Antibody mutations at the surface of SdhE

A tyrosine, with its flat ring and hydrogen-bonding hydroxyl, sits on a helix in this mostly helical site, near a pair of histidines. The target is SdhE, an FAD assembly factor from Pseudomonadota, and the binder is an antibody Fv. All structures and changes in binding described here come from computation, not experiment.

Target sequence: MSQVEHVLWPRNVVRWRSRRGILELDLILMPFFDAYYHHLTPDQRHLHQWLLSQADADLQKWIFRKDRDPDLDPLHLSWIDFVSESVPSPII

Starting antibody: VH: QVQLVQSGGGLVQPGGSLRVSCAASGFTFSDYHMDWVRQAPGKGFEWVGRSESKLDDYTTEYAASVRGRFTISRHTSEDLLYLELNTVKTEDTAVYFCAREEQLQVEEFGPAPALDIWGQGTMVTVSS VL: DIQMTQSPSSVSASVGDRVIITCRASQGVNRFLAWYQQKPGRAPRLLIYDISNLHSGVPSRFSGRGSGTEFTLTINSLQPEDFATYYCQQLYSPPVTFGGGTKVEIK

Folding the sequences together gives this model.
């Protein structure tokens, strides 16, 4: 039994955490939630929960500047790419 | 054998009510989103709504044309999906299909949803 | 709501012909695009999911392609059992919507 990994957030918490208050992130994360979340498996929902737990600065770096830490878990890297490619790039 | 067997339907007067049933067998019913789709005579398809899987607490969604009048529910111990049609109108006349929504995974992180199993359809006629 | 527009609405074809059906979405549907076959008085049958992946038991003469908003279903070498109505469907964003259908008729 893992301390946190087995507990999925309620859907409304996932929606709430998808709104970052930063336009470029909101234009990716909110449409992704609306279109994809109900299609995700439990494992994919845990990956998304990990993503939403990251700082806005890291998300901006990874998604828009494509600047990835070399030590990131390959599953996490693949998830960042999937999310960022699943919706149109925002126009700011 | 994976299948959906429908029952119910028939003739109903405008403003009336009826229930259409869909019995699932051969798969774990609680694991799947289940959809209702209708086809008016000689027409294409209109999505009616969805009951999401147990993972999403069986949350329901409805098309705007039926919201507030139709109710989707499950009898989870008997693997039954229901559509209750209330306050029906003549434009609700259609064949009603239940369908299983599979989340087919074509790559490690990419869902590919489709309605992979369909019931045979149940005719509902709304007429005075 | 995402509108799905199919063309042509019908086509008359002979056995052995190549048939192309086009589906256009009013906005991007990513890869959440499926194709169905329906014969009169019958439930639809899933043919293709994820734009181009054949569902189990579907003959290889069926193929799909496209991206974004424009998609095609191709039937290579039409067979007698292929005379039916074909529908595209998006599952990207609720409400789930279908194309108006393309009836493939023998002539």
């Amino acid at each position: 039994m893992s301390q946190v990994e087995h507990v999925l957030w309620p859907r409304n918490v996932v929606r709430w955490r998808s709104r970052r208050g930063i336009l470029e992130l909101d234009l990716i994360l909110m449409p992704f939630f609306d279109a994809y979340y109900h299609h995700l498996t439990p494992d994919q929902r845990h990956l998304h929960q990990w993503l939403l737990s990251q700082a806005d600065a890291d998300l901006q770096k990874w998604i828009f500047r494509k600047d990835r830490d070399p030590d990131l878990d390959p599953l996490h890297l693949s998830w960042i790419d999937f999310v960022s490619e699943s919706v149109p790039s925002p126009i700011i | 054998q994976v299948q959906l067997v429908q029952s119910g339907g028939g003739l109903v007067q405008p403003g009336g009510s009826l229930r259409v049933s869909c019995a699932a067998s051969g798969f774990t019913f609680s694991d799947y989103h289940m959809d209702w789709v209708r086809q008016a005579p000689g027409k294409g398809f209109e999505w009616v709504g969805r009951s999401e899987s147990k993972l999403d607490d069986y949350t329901t969604e409805y098309a705007a044309s039926v919201r507030g009048r139709f109710t989707i529910s499950r009898h989870t111990s008997e693997d039954l999906l229901y559509l209750e049609l209330n306050t029906v109108k003549t434009e609700d006349t259609a064949v009603y299909f239940c369908a299983r929504e599979e989340q087919l995974q074509v790559e490690e992180f990419g869902p590919a949803p489709a309605l992979d199993i369909w019931g045979q359809g149940t005719m509902v006629t709304v007429s005075s | 709501d995402i509108q799905m527009t199919q063309s042509p609405s019908s086509v008359s074809a002979s056995v052995g012909d190549r048939v192309i059906i086009t589906c256009r979405a009013s906005q991007g549907v990513n890869r959440f695009l499926a194709w169905y076959q329906q014969k009169p008085g019958r439930a639809p049958r899933l043919l293709i999911y994820d734009i181009s992946n054949l569902h189990s038991g579907v003959p290889s003469r069926f193929s799909g392609r496209g991206s974004g908003t424009e998609f095609t279903l191709t039937i290579n070498s039409l067979q007698p059992e292929d005379f039916a109505t074909y529908y595209c469907q998006q599952l990207y964003s609720p409400p789930v919507t279908f194309g108006g259908g393309t009836k493939v008729e023998i002539k």

Numbering runs sequentially along each chain, not by an antibody scheme. Antibody residues are marked heavy-chain or light-chain, and all others belong to the target. Each trial is compared with the current lead, initially the starting antibody.

Light-chain Asn30, in CDR-L1, hydrogen bonds to Tyr36 and the backbone of Ser86. What does N30T do? It is predicted to stabilize the complex and becomes the current lead. The threonine only grazes those residues in this model, so the contacts do not explain the gain.

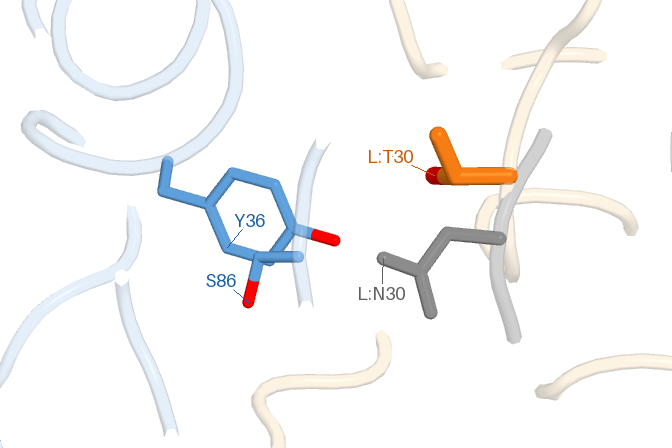
Light-chain N30T beside Tyr36 and Ser86, with the old side chain gray, the new one orange and target residues blue. Throughout, dashed lines are the polar contacts of just the one model drawn; only those that persist from model to model count as bonds in the text.

Heavy-chain Glu52, in CDR-H2, forms a salt bridge with Arg11. How does E52W fare? The variant is predicted to bind more tightly, and the mutation is carried forward. The tryptophan rests against His38 and His39. Its broad ring probably buries enough surface to outweigh the lost charge pair.

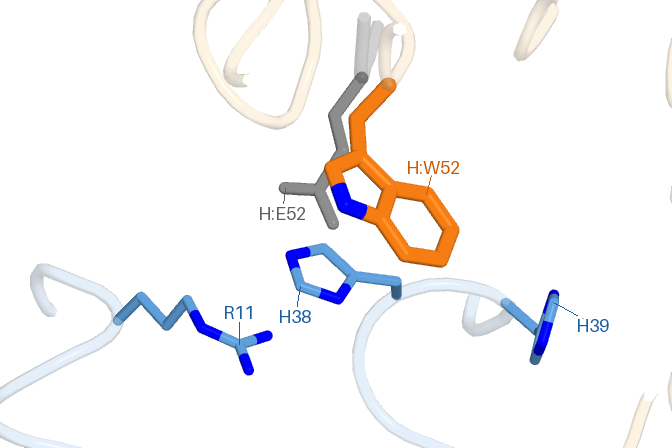
Heavy-chain E52W with Arg11, His38 and His39.

Heavy-chain Pro113, in CDR-H3, lies against His39. What follows from P113E? It is predicted to be highly damaging and is dropped. The variant cannot be placed reliably on the target, so there are no new contacts to interpret. Proline restricts the backbone, and the loop may depend on that stiffness.

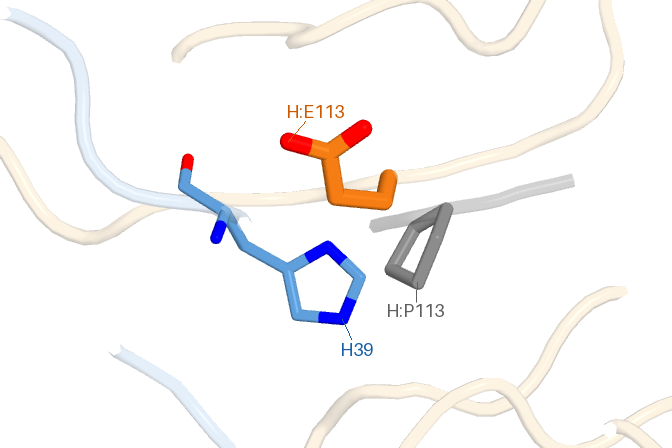
Heavy-chain P113E near His39.

Light-chain Tyr92, in CDR-L3, touches Ala35 and Pro88. What is the effect of Y92E? It is predicted to destabilize the complex and is not kept. The glutamate merely brushes Ala35. Light-chain Arg31 gains contact with Tyr36, but light-chain Thr30 loses the hydrogen bond it makes there in the current lead. A carboxylate seems a poor substitute for a ring against these nonpolar residues.

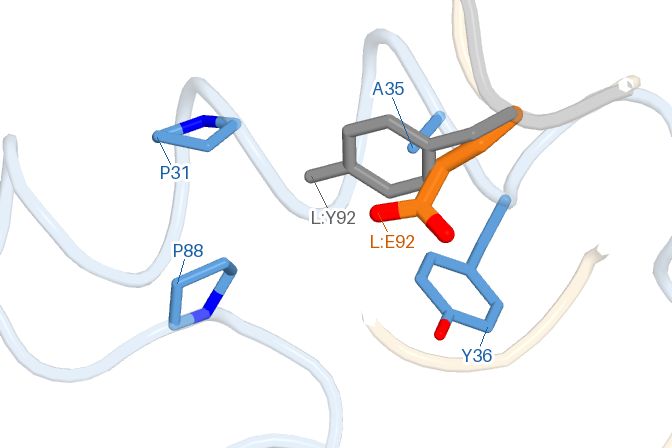
Light-chain Y92E with Pro31, Ala35, Tyr36 and Pro88.

Heavy-chain Gly110, in CDR-H3, makes only glancing contact with Phe82. What happens with G110W? The mutation is predicted to be advantageous and joins the current lead. The tryptophan lies across Tyr36, Phe82, Glu85 and Ser86, while heavy-chain Phe109 gains contact with Gln44. The ring probably covers a partly aromatic surface that glycine, with no side chain, leaves open.

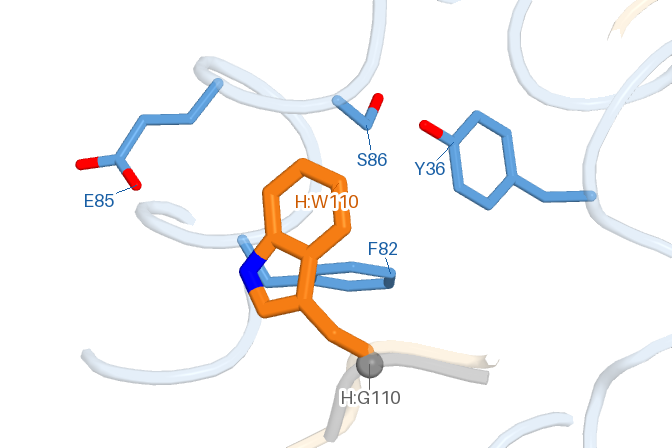
Heavy-chain G110W with Tyr36, Phe82, Glu85 and Ser86.

Heavy-chain Pro113 still meets His39. How does P113E behave with heavy-chain Trp110 nearby? It is again predicted to destabilize the complex severely, and the proline stays. This time the glutamate touches and hydrogen bonds to His39. However, heavy-chain Gln103 loses its own bond to that histidine, and light-chain Thr30 and Tyr92 both leave Pro88. These distant losses fit the idea that the proline helps shape the wider interface.

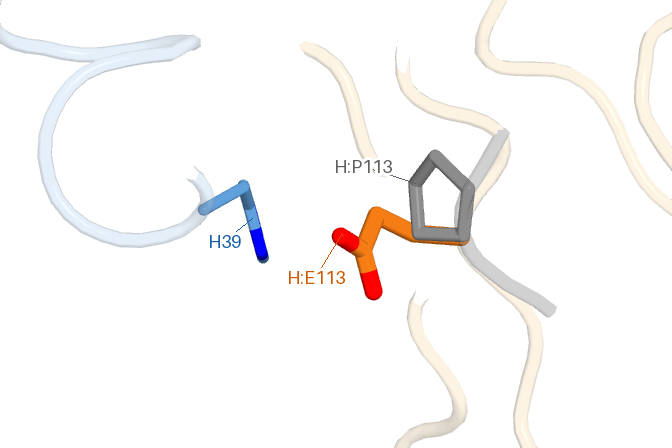
Heavy-chain P113E beside His39, in the design carrying heavy-chain Trp110.

Heavy-chain Leu55, in CDR-H2, sits against Pro42 and Arg45. What does L55A bring? The variant is predicted to bind more weakly and is set aside. Alanine loses Pro42 and scarcely reaches Arg45. Leucine's length probably lets it cover the proline ring and the hydrocarbon stem of the arginine.

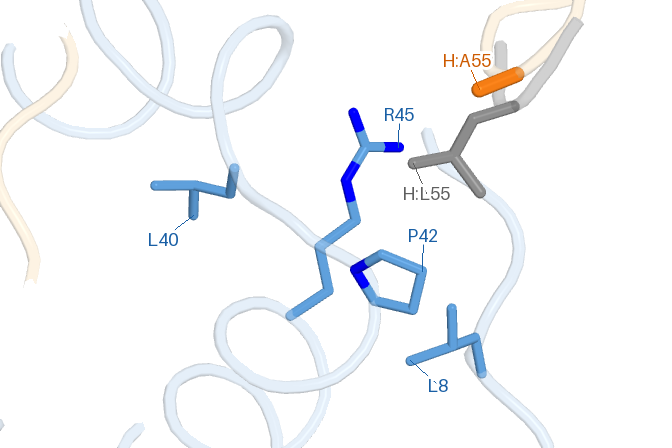
Heavy-chain L55A with Leu40, Pro42 and Arg45.

Light-chain Thr30 now hydrogen bonds to Tyr36 and touches Pro88. How does T30M compare? It is predicted to be damaging, so threonine remains. Methionine contacts Ser86 and Pro88 but gives up the bond to Tyr36. Its longer, nonpolar side chain apparently offers too little in exchange.

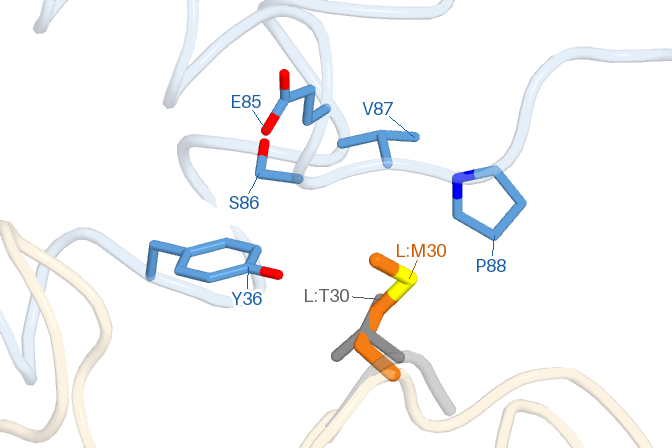
Light-chain T30M with Tyr36, Ser86, Val87 and Pro88.

Light-chain Tyr92 lies against Ala35, Tyr36 and Pro88 in the current lead. What comes of Y92R? Binding is predicted to weaken, and the mutation is discarded. Arginine retains only Ala35. Since both charges fare worse than tyrosine, the likely need is for a broad, neutral ring.

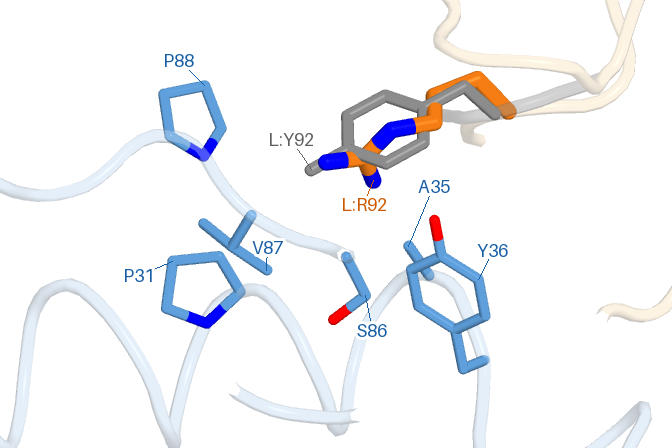
Light-chain Y92R with Ala35, Tyr36 and Pro88.

What if light-chain Thr30, with its bond to Tyr36 and contact with Pro88, undergoes T30L? This is predicted to be very damaging and is not adopted. Leucine only skims Ala35 and Ser86. Heavy-chain Trp110 loses Tyr36, and light-chain Tyr92 loses both Tyr36 and Pro88. The bulkier branched side chain may push this edge of the antibody out of position.

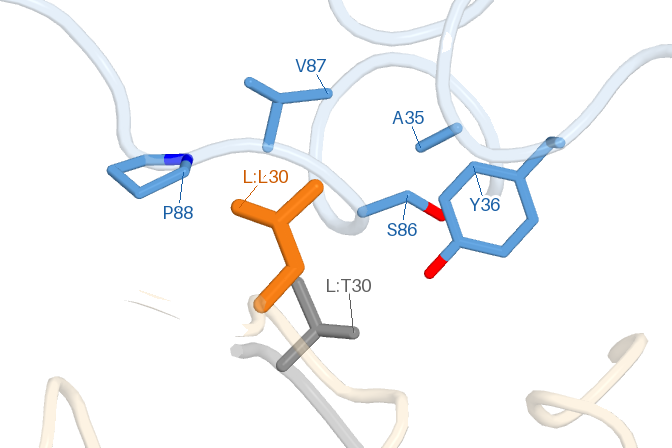
Light-chain T30L with Ala35, Tyr36, Ser86 and Pro88.

How does T30H fare at the same light-chain position, where threonine meets Tyr36 and Pro88? The variant is predicted to bind more weakly, leaving the current lead unchanged. Histidine rests on Ser86 instead, and light-chain Tyr92 loses Tyr36. Although histidine can hydrogen bond, it makes no such bond to the target here, which suggests that size and geometry matter alongside polarity.

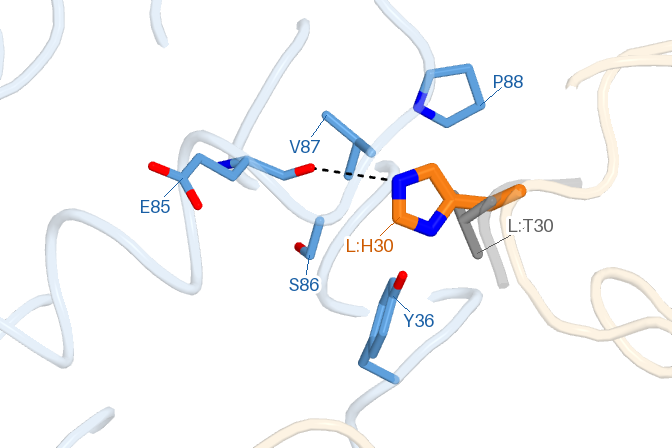
Light-chain T30H with Tyr36, Ser86 and Pro88.

Heavy-chain Phe109, in CDR-H3, nestles among Gln44, Leu47, Leu75, Ser78, Trp79 and Phe82, and its backbone hydrogen bonds to Gln44. What does F109V do? It is predicted to destabilize the complex and is dropped. Valine keeps the backbone bond and still touches Leu47, Ser78 and Trp79, but no longer reaches Leu75 or Phe82. Heavy-chain Trp110 and Pro111 lose Tyr36, and the latter also loses His39, though the backbone of light-chain Leu91 gains a bond to His39. Valine probably underfills this largely hydrophobic pocket.

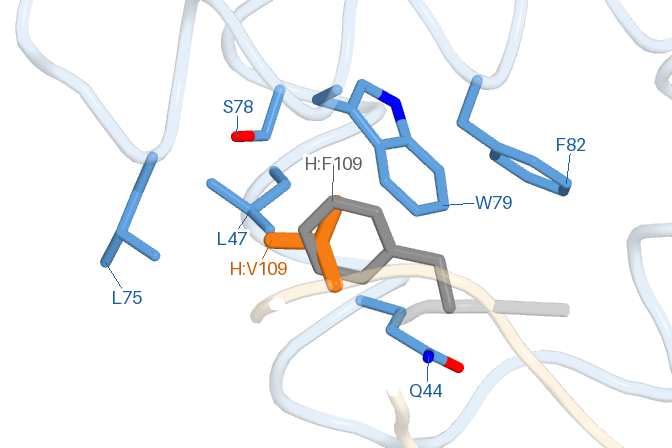
Heavy-chain F109V with Gln44, Leu47, Leu75, Ser78, Trp79 and Phe82.

Light-chain Val96, in CDR-L3, has no lasting contact with the target. What is the result of V96L? The variant is predicted to bind more tightly and becomes the current lead. Leucine makes no lasting contact either, and light-chain Tyr92 loses Tyr36, so the contacts leave the gain unexplained. Better packing within the antibody is one possibility.

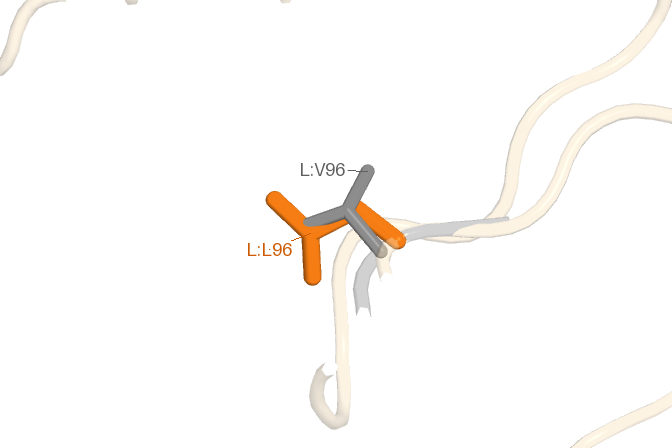
Light-chain V96L, with no target residue close enough to be drawn.

Heavy-chain Glu108, in CDR-H3, lightly touches Leu75 and Ser78. What happens with E108V? It is predicted to be tolerated, with about the same binding, and the current lead keeps glutamate. Valine has no consistent target contact, and heavy-chain Phe109 loses its backbone bond to Gln44. The side chain at this position seems to contribute little.

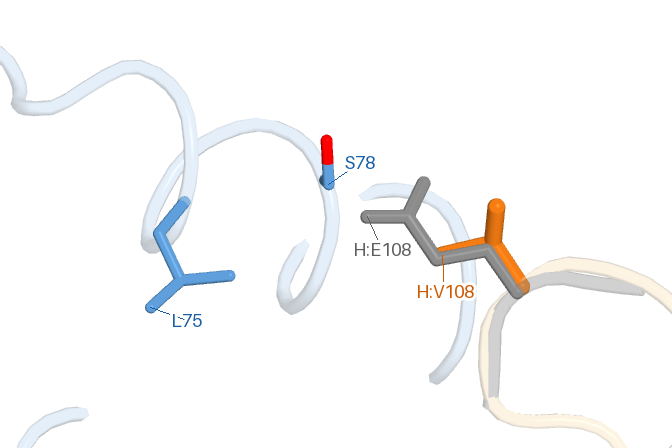
Heavy-chain E108V near Leu75 and Ser78.

Light-chain Phe32, in CDR-L1, lies against Tyr36 and His39. How does F32N turn out? The variant is predicted to bind far more weakly and is not kept. Asparagine touches and hydrogen bonds to Tyr36 but loses His39. Light-chain Tyr92 regains Tyr36, while heavy-chain Trp110 loses it. The new bond apparently cannot replace a ring that spans both aromatic neighbors.

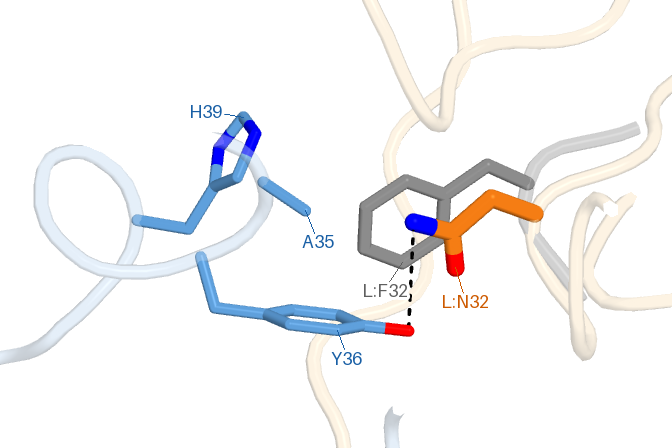
Light-chain F32N with Ala35, Tyr36 and His39.

Heavy-chain Asp56, in CDR-H2, forms salt bridges with Arg11 and Arg45 and touches His38. What follows from D56T? It is predicted to destabilize the complex greatly, so aspartate stays. No dependable bound arrangement emerges for the variant. Neutral threonine cannot balance the arginines' charge, which is the likely cause.

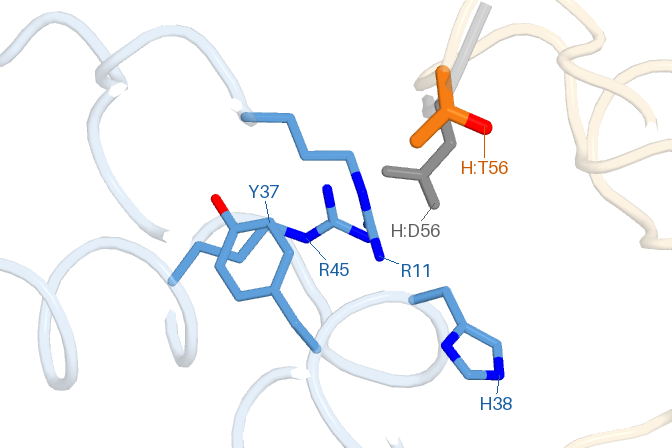
Heavy-chain D56T laid onto the earlier design's pose, with Arg11, His38 and Arg45.

Heavy-chain His33, in CDR-H1, rests on His38 and hydrogen bonds to its backbone. What does H33R do? It is predicted to be severely damaging and is set aside. Arginine keeps the backbone bond and adds one to His39, shifting its packing from His38 to His39. Meanwhile heavy-chain Phe109 loses its bond to Gln44, and light-chain Thr30 loses contact with Val87. The long, charged side chain may disturb how the antibody seats.

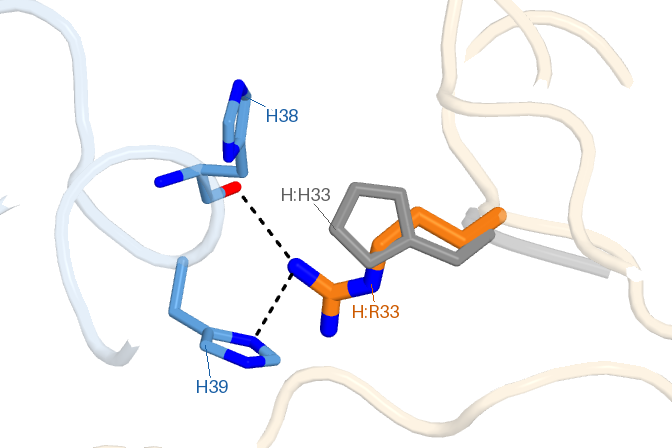
Heavy-chain H33R with His38 and His39.

Heavy-chain Leu55 still covers Pro42 and Arg45. What is the effect of L55G? The variant is predicted to bind more weakly and is not carried forward. Glycine, like alanine, misses Pro42 and only brushes Arg45, supporting the inference that this position needs nonpolar reach.

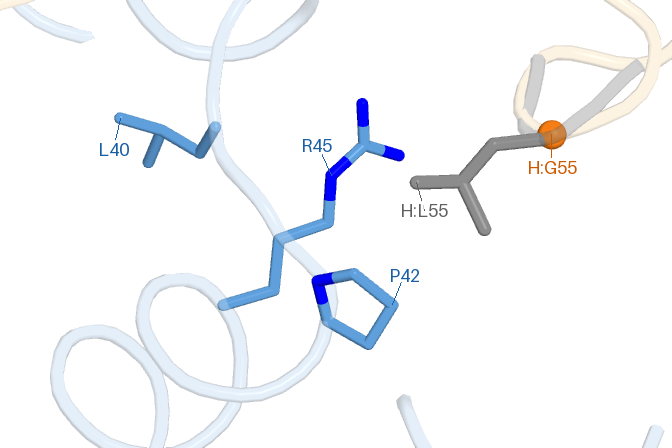
Heavy-chain L55G with Leu40, Pro42 and Arg45.

The best design overall combines heavy-chain E52W+G110W with light-chain N30T+V96L. It is predicted to bind far more tightly than the starting antibody, and its interface is modelled with confidence.

Final antibody: VH: QVQLVQSGGGLVQPGGSLRVSCAASGFTFSDYHMDWVRQAPGKGFEWVGRSWSKLDDYTTEYAASVRGRFTISRHTSEDLLYLELNTVKTEDTAVYFCAREEQLQVEEFWPAPALDIWGQGTMVTVSS VL: DIQMTQSPSSVSASVGDRVIITCRASQGVTRFLAWYQQKPGRAPRLLIYDISNLHSGVPSRFSGRGSGTEFTLTINSLQPEDFATYYCQQLYSPPLTFGGGTKVEIK

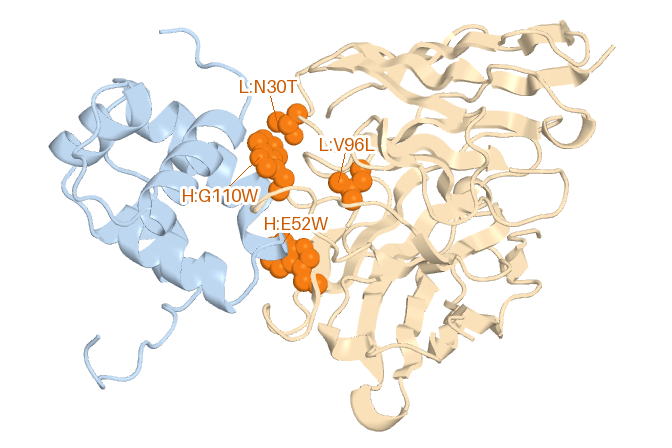
The final complex, with the target pale blue, the antibody pale orange and side chains that differ from the start as orange spheres.

Against SdhE, the predictions favor aromatic rings across the helical surface. Heavy-chain Phe109 fills the pocket lined by Leu47, Leu75, Trp79 and Phe82, and heavy-chain Trp110 bridges Tyr36 and Phe82. Light-chain Phe32 spans Tyr36 and His39, while light-chain Tyr92 covers Ala35 and Pro88. Heavy-chain Trp52 ends up against Arg11 and His38, with heavy-chain His33 beside His38.

Around these rings, the predictions favor an acidic heavy-chain Asp56 facing Arg11 and Arg45, a nonpolar heavy-chain Leu55 reaching Pro42, a rigid heavy-chain Pro113 at His39 and a small, polar light-chain Thr30 beside Tyr36. Light-chain Leu96 is preferred to valine, apparently indirectly. The changes they disfavor are shrinking heavy-chain Leu55 or Phe109, neutralizing heavy-chain Asp56, enlarging light-chain Thr30 and putting charge at light-chain position 92. They also warn against trading a well-seated ring for a new hydrogen bond, as at light-chain Phe32 and heavy-chain His33 and Pro113.